# Side-chain preferences of a nanobody against an Actinomyces DUF3558 protein

A tryptophan in a surface loop is the most distinctive residue of this site on the DUF3558 domain-containing protein from Actinomyces. Its broad ring lies near a set of strands bearing acidic, basic and aromatic side chains. The binder is a 116-residue nanobody. All structures and binding effects described here are computed, and only experiments could confirm them.

Target sequence: MTSAGCGLIGGSDDPTRAPSTPLADVTICGVFPNQELQETLGFNTYWYDYITGPTSNVETGESGYRYSCDIDSDSSPFGLLNIDYGIRTNLNTGYGLVEFDDIPVEYPDTAREVTFEGVEGEGWAWTDSVDIYVAWRYNDTQVLLARLTYWGPEEGLDEQVEKFHAILEPALAQIPELASATPTHVTVPSPTPEAEDTASSTDD

Starting nanobody: QLQLVESGGGLVQAGGSMRLSCAASGSGDTFFSGWHRQAPGKQRELVAAMLRDMDKADDSVKGRFTISRDNTKNTVYLQMNSLKVEDTAVYYCARQARGGGGIYYWGQGTQVTVSS

Folding the sequences together gives this model.
């Protein structure tokens, strides 16, 4: 079988990020109904990746399970949603580590306690720069951090926090079970297998 | 892994202009980019950010700083106009990569010094 040898492989039709075609998937990251992301957050999701499986606490060596979800949407005013659940005592905000109990001290102007119906534990929501955060502590060692990058006007921020809470509420009960189920790694759209060249597959 | 290199900093007079560049290597990840700065004795703060075609700037630099990109060079820019002494800081480029669990990748930083 002969390859055409053309240099069109800049990847499918575009060398950069995938076009803004929304995914038709019913469920995003194993827990989020796509329709709810669209209706509640206005998401136009075109890419996501999630991972579940065993992990360990790097400081203590304690074994546990993790769930990680990344959602990329080109909708205004949102773009990125990330969830990280695992066995640990601190939270990686991307700007640094924060202890769960220090959240109101570190973010005194925006931190507020939150609860989720039907989910035991305790949580905080806060904002910093362009990010909306929700942290949930299921117990002494199992914590979740959710982050939503928000690009809208500041006066709409409280409403967006409530929308993010609403999206998370049905998911938080499911995530520990997903994390401990059969290990999974899903990327959508599926990555092109590495073809021993670097050009992506389209004009580029 | 995404690696970022900032350039373009230096010394500039108040009221002047300067453009910073953030070139990325690795996969062509251009969906989120932000410029942060850290002045002596202060925490690092977001100054401007870009997500796809949307951009936002902190109120302290709104109207003076503009973020933009050139996808053919996988590079993001920060155009800084009407510079003030208060803008003196180390400026860092940050980006989020897909599949990285929300981790920001950071450049080494470039010093901007605004003299009166």

Numbering is sequential along each chain and follows no antibody scheme. At the start, the nanobody's CDR2 residues A49, L51, M54 and K56 surround that tryptophan, W151, while its framework residues H36 and W106 meet target Y95. CDR3 crosses the strands, contacting target D70, D72 and R147. Each mutant is built on the running best, initially this design, and compared with it.

## R98Y and Y104D

The CDR3 double mutant R98Y/Y104D ranks far lower than the start. Binder R98 originally forms a salt bridge with target D72, hydrogen-bonds to Y46 and lies against W47, while binder Y104 rests on target G94, Y95 and R147. The mutant cannot be placed reliably on the target, so its contacts are unknown. Losing both a charge pair and an aromatic surface is a plausible cause.

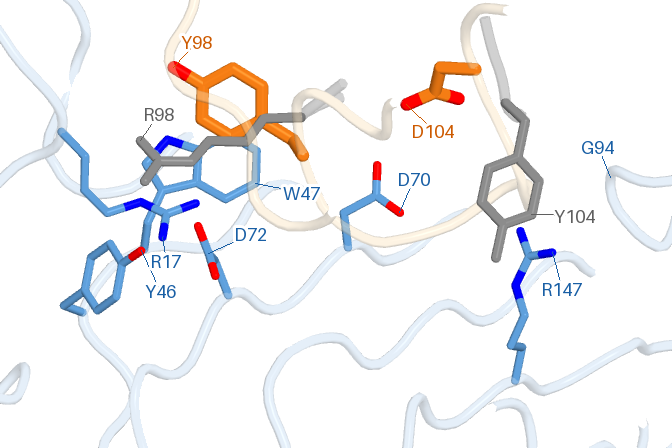
R98Y and Y104D laid onto the earlier pose near target W47, D72, G94 and R147, with old side chains gray, new ones orange and target residues blue. Throughout, dashed lines are the polar contacts of just the one model drawn; the discussion ignores those that don't recur across predictions.

## L51W

In CDR2, L51W is predicted to be neutral. The leucine touches target G79 and W151, and the tryptophan also reaches L80. As the pose adjusts, binder F32 meets target V130, but binder R98 loses its hydrogen bond to target Y46. These changes may offset one another, and leucine stays.

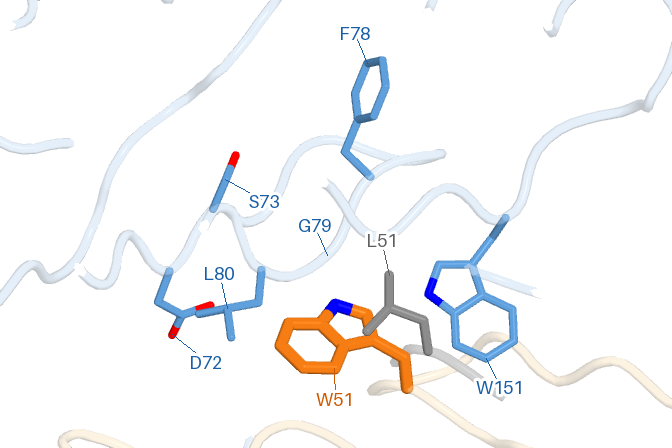
L51W beside target G79, L80 and W151.

## R98H

R98H leaves predicted affinity about the same and is not kept. In a shifted pose, histidine remains against target W47 and replaces the salt bridge to D72 with a hydrogen bond. The bond to target Y46 disappears, but so does the proximity of a positive charge to target R17, which may compensate.

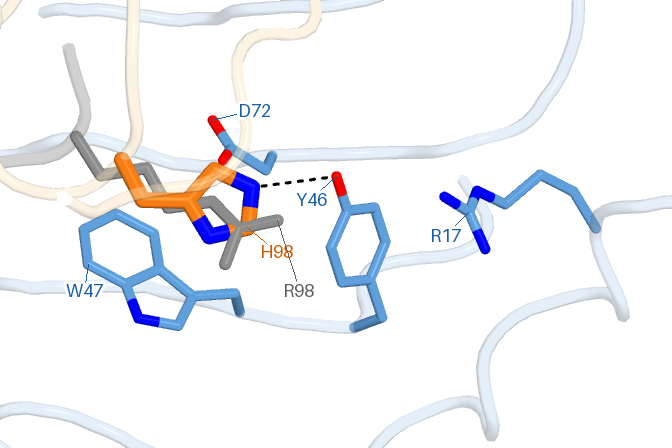
R98H among target R17, Y46, W47 and D72.

## G99R

The CDR3 mutant G99R ranks level with the start, which remains the running best. Glycine only grazes target W47, D49 and D70, and arginine finds no lasting partner despite the nearby acids. Binder F31 gains a contact with target G79, without evident benefit.

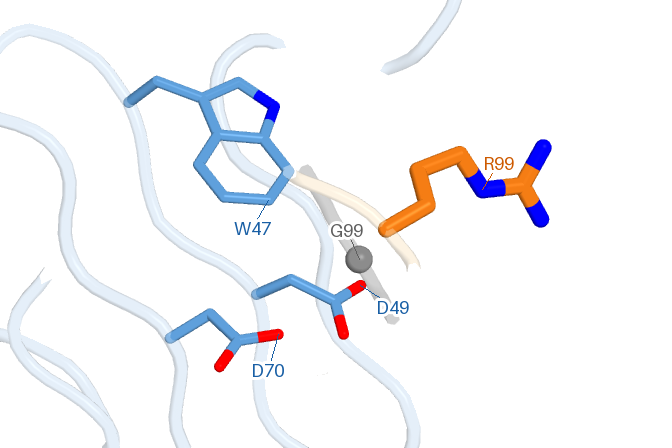
G99R near target W47, D49 and D70.

## R52E and G101D

With R52E in CDR2 and G101D in CDR3, the nanobody is expected to be a weaker binder. Beforehand, R52 lightly brushes target R17, Y46, S73 and D74, and the G101 backbone hydrogen-bonds to target D70 and N82. No dependable pose emerges for the mutant. Both mutations put negative charge near target aspartates, so repulsion is possible, but their effects cannot be separated.

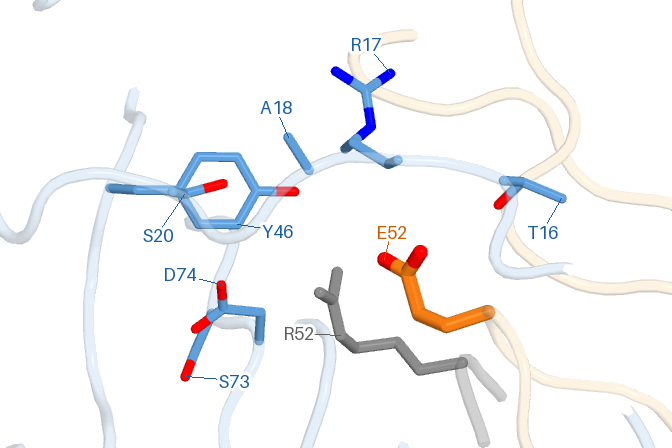
R52E near target R17, Y46, S73 and D74.

## D55T and A97L

Together, D55T in CDR2 and A97L in CDR3 are predicted to be beneficial, and both enter the running best. Position 55 gives up a marginal contact with target W151, while position 97, previously without a stable partner, just reaches target D70. These faint contacts do not explain the gain, which may arise from the accompanying change in pose.

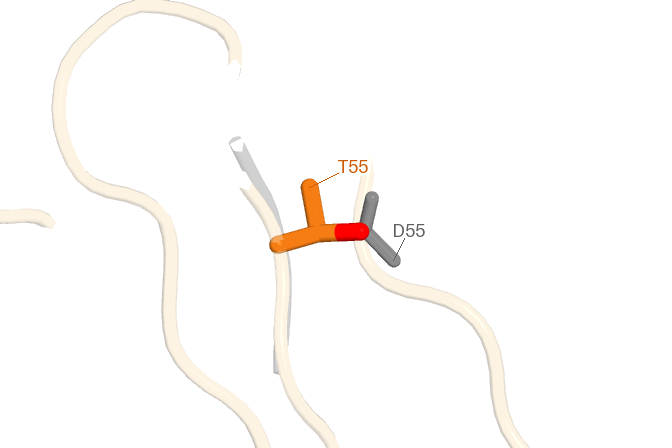
D55T, with the old binder laid onto the new pose and no target residue close enough to draw.

## F31V and Q96L

Predicted affinity is higher with F31V in CDR1 and Q96L in CDR3, and the pair is carried forward. In the preceding pose, F31 spans target W47, D70, D72 and L80, of which valine retains only L80. Q96 merely skims target L80, N82 and R147, whereas leucine settles against L80 and R147.

The nanobody also moves, bringing its F32 onto target V130 and W151 and taking its W106 off target Y95. Leucine may suit the nonpolar surface offered by L80 and the arginine's carbon stem, although neither mutation is tested alone.

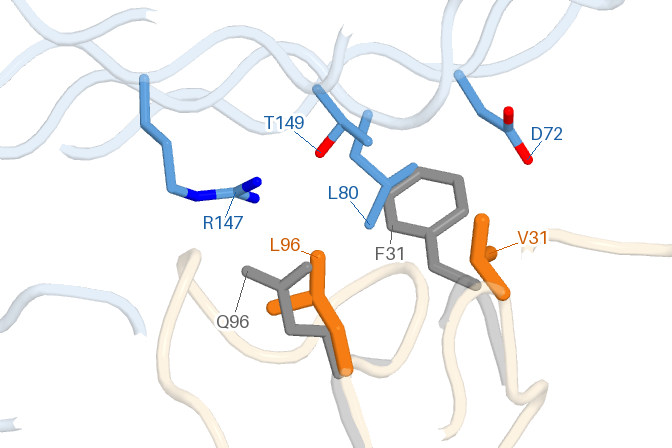
F31V and Q96L near target D72, L80, R147 and T149, with the old binder laid onto the new pose.

## K56Y and Y104D

Combining K56Y in CDR2 with Y104D is predicted to be strongly deleterious. Tyrosine at 56 preserves the contact with target W151. Aspartate at 104 still touches target G94, but exchanges a hydrogen bond to D131 for a salt bridge with R147. In the altered pose, binder L51 replaces L96 against target L80, and binder W106 returns to target Y95.

Both mutants containing Y104D fall steeply, which casts suspicion on it without isolating it. A new salt bridge may not repay the cost of removing a ring and drawing a carboxylate out of water near target D131.

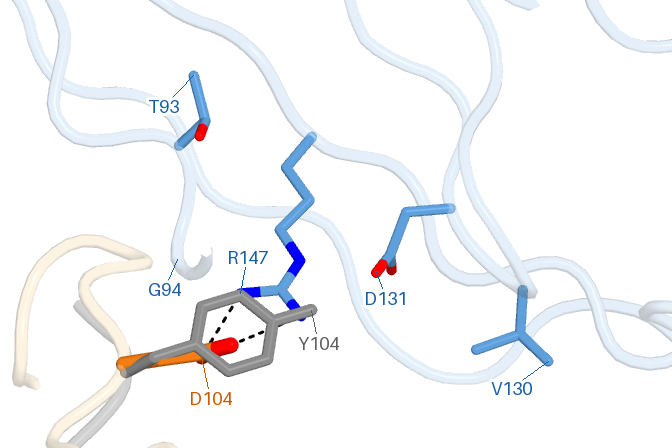
Y104D beside target G94, D131 and R147.

## R52S and R98L

The R52S/R98L mutant ranks lower. In the running best, R52 lies near the like charge of target R17, but pairs with D72 and hydrogen-bonds to the backbone of S73 and F78. Serine keeps none of this. Leucine at 98 still lies against target W47 and D72, without the salt bridge or the bond to Y46.

The pose shifts too, restoring the contact of binder W106 but costing contacts at its H36, L51 and L96. Leaving target D72 without these positive partners may account for the decline.

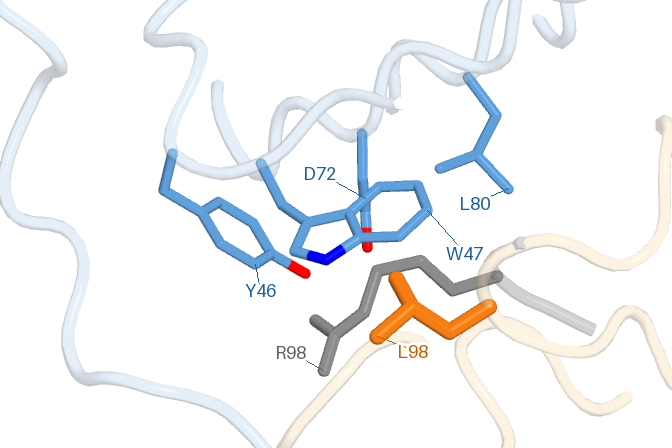
R98L among target Y46, W47, D72 and L80.

## A49L and D53T

Predicted affinity is lower for the CDR2 pair A49L and D53T. Leucine touches target W151 as alanine does, and threonine reaches target D74 from a position that had no stable contact. However, the nanobody moves, separating its F32, L51 and L96 from target V130, G79 and L80, respectively. Extra bulk against W151 could cause this displacement, though D53T may also contribute.

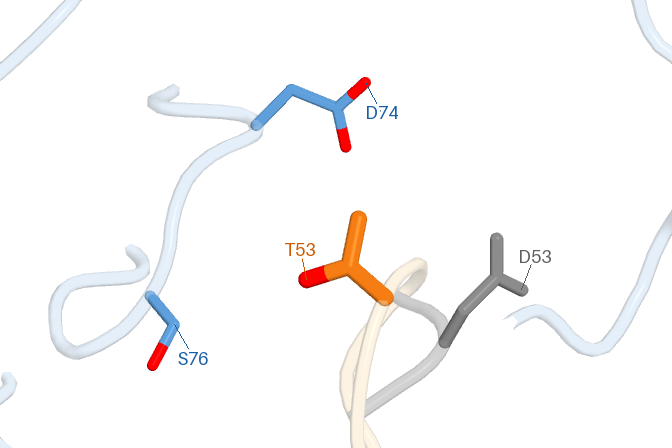
D53T near target D74 and S76, with the old binder laid onto the new pose.

## G100Q

The CDR3 mutant G100Q is expected to be a stronger binder and becomes the running best. Both glycine and glutamine hydrogen-bond to target D70 through the backbone, so the differences lie elsewhere. Binder G102 and Y104 gain backbone hydrogen bonds to target D70 and N92, respectively, and binder W106 regains target Y95.

In exchange, binder G99 loses its bond to D70, and binder L51 and L96 leave target G79 and L80. Glutamine is less flexible than glycine and may favor a loop shape that fits the site better.

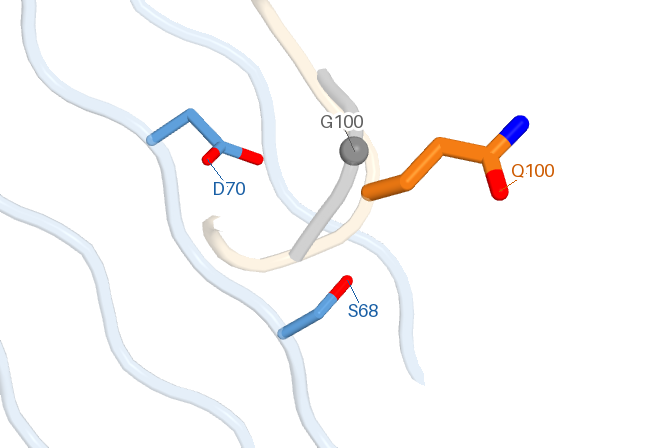
G100Q near target S68 and D70, with the old binder laid onto the new pose.

## G101E

At the adjacent position, G101E ranks far lower. Glutamate retains the backbone bond to target D70 and adds a salt bridge with R66. The pose changes: binder W106 bonds to the backbone of target G94 and binder R52 moves away from target R17, but binder K56 and Y104 lose their bonds to target S129 and N92. The loop may need glycine's small size or backbone freedom here, which would also fit the result with G101D.

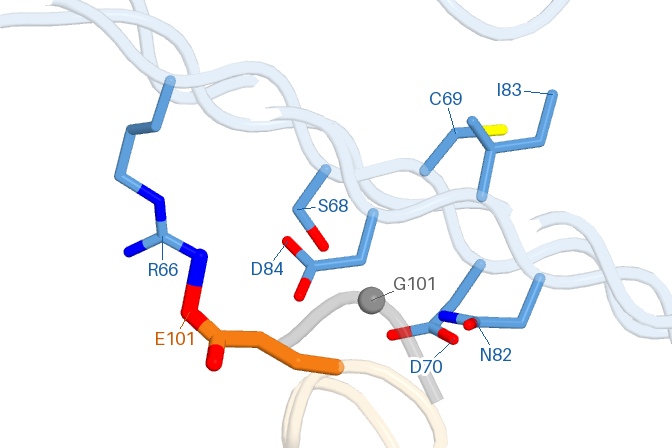
G101E among target R66, S68, D70, N82 and D84.

## F32L

F32L, in CDR1, is predicted to be beneficial and is retained. Phenylalanine rests against target V130 and W151, whereas leucine makes only glancing contact with these and T149. As the nanobody resettles, its framework residue L46 forms a backbone hydrogen bond to target Y95 and meets S129 and V130. The smaller side chain appears to let the framework approach, trading local contact for a better fit elsewhere.

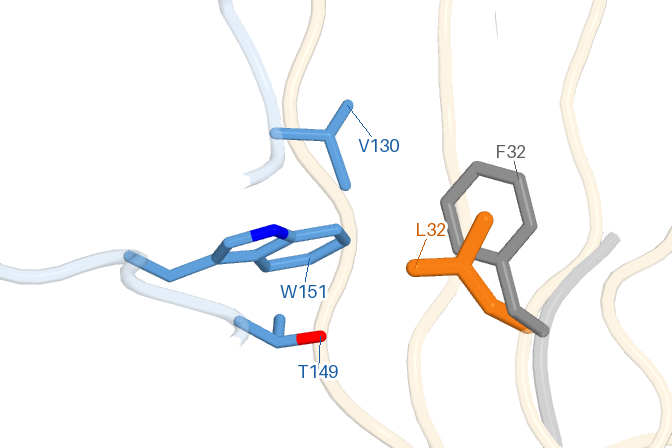
F32L beside target V130, T149 and W151.

## G101Y

G101Y is expected to give a much weaker binder. Tyrosine keeps the backbone bond to target D70, hydrogen-bonds to D49 and spreads across D49, I51, S68, C69 and D70. Yet the pose shifts, and binder L46 loses its hold on target Y95, S129 and V130. Since a neutral ring and a glutamate both fare badly, size or backbone geometry is a likelier explanation than charge alone.

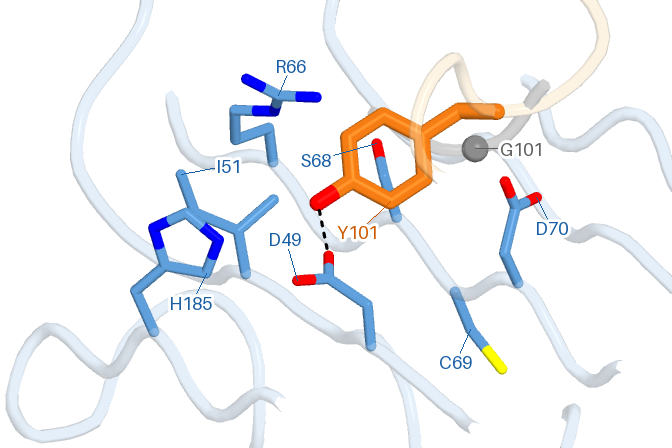
G101Y against target D49, I51, S68, C69 and D70.

## M54L and R98Y

The combination of M54L in CDR2 and R98Y ranks lower. Leucine preserves methionine's contacts with target P77 and W151. Tyrosine lies against target W47 and D72, offering D72 a hydrogen bond in place of the salt bridge. Binder I103 gains target N92, while binder R52 and L96 lose target Y46 and R147. Because R98H is neutral on the starting design, the lost charge may matter less than tyrosine's bulk or the mutation at 54.

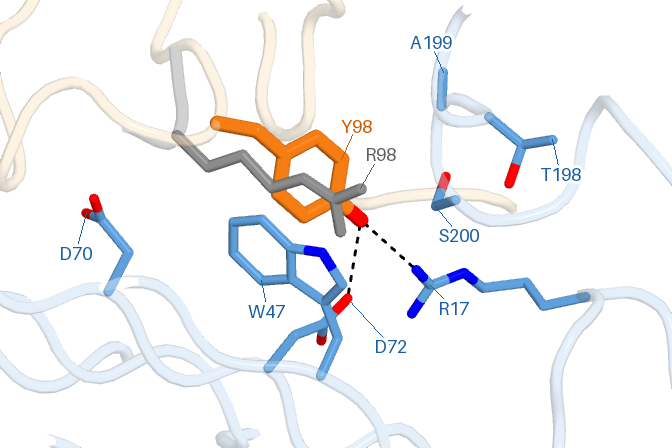
R98Y near target R17, W47, D70 and D72.

## M50L

The CDR2 mutation M50L is predicted to be neutral and is not adopted. Methionine and leucine each make only slight contact with target W151, so this conservative exchange probably alters little at the interface.

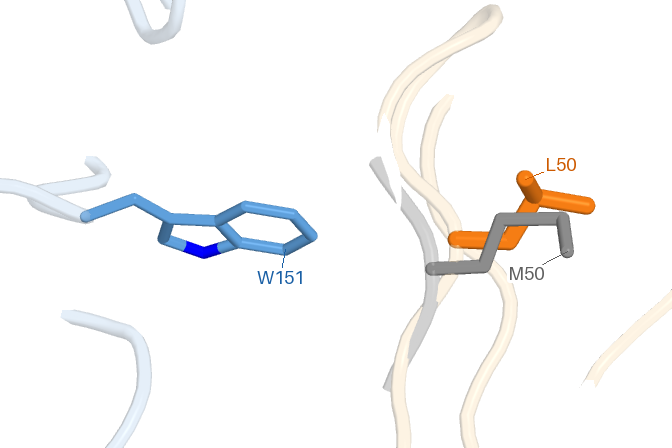
M50L beside target W151.

## The design carrying F31V, F32L, D55T, Q96L, A97L and G100Q

The best design overall carries these six mutations. It ranks far higher than the start, and its interface is predicted with confidence.

Final nanobody: QLQLVESGGGLVQAGGSMRLSCAASGSGDTVLSGWHRQAPGKQRELVAAMLRDMTKADDSVKGRFTISRDNTKNTVYLQMNSLKVEDTAVYYCARLLRGQGGIYYWGQGTQVTVSS

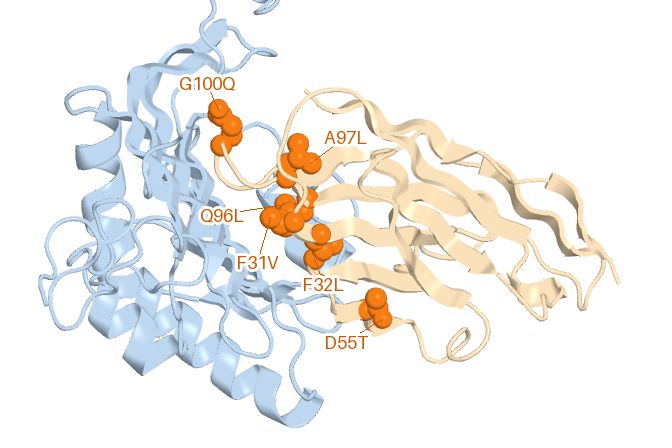
The whole final complex, with the target pale blue, the binder pale orange and side chains that differ from the start as orange spheres.

The predictions favor a CDR3 whose backbone, from G99 to G102, hydrogen-bonds to target D70, with glutamine at 100 and glycine at 101. On one side, binder R98 engages target W47 and D72, although histidine does about as well in the starting design. On the other, binder L96 and Y104 lie against target R147, and the tyrosine also bonds to D131.

Around target W151 and L80, the favored binder surface is largely nonpolar and modest in size: V31, A49, L51 and M54, joined by K56, with leucine preferred to phenylalanine at 32. Binder R52 supplies a hydrogen bond to target Y46, and framework H36, L46 and W106 hold the target's Y95 loop.

The predictions disfavor replacing binder G101 and, on the less direct evidence of paired mutations, placing aspartate at 104, enlarging A49 or removing both R52 and R98. An added salt bridge or broader local contact is a poor guide to predicted affinity when the rest of the interface must move to accommodate it.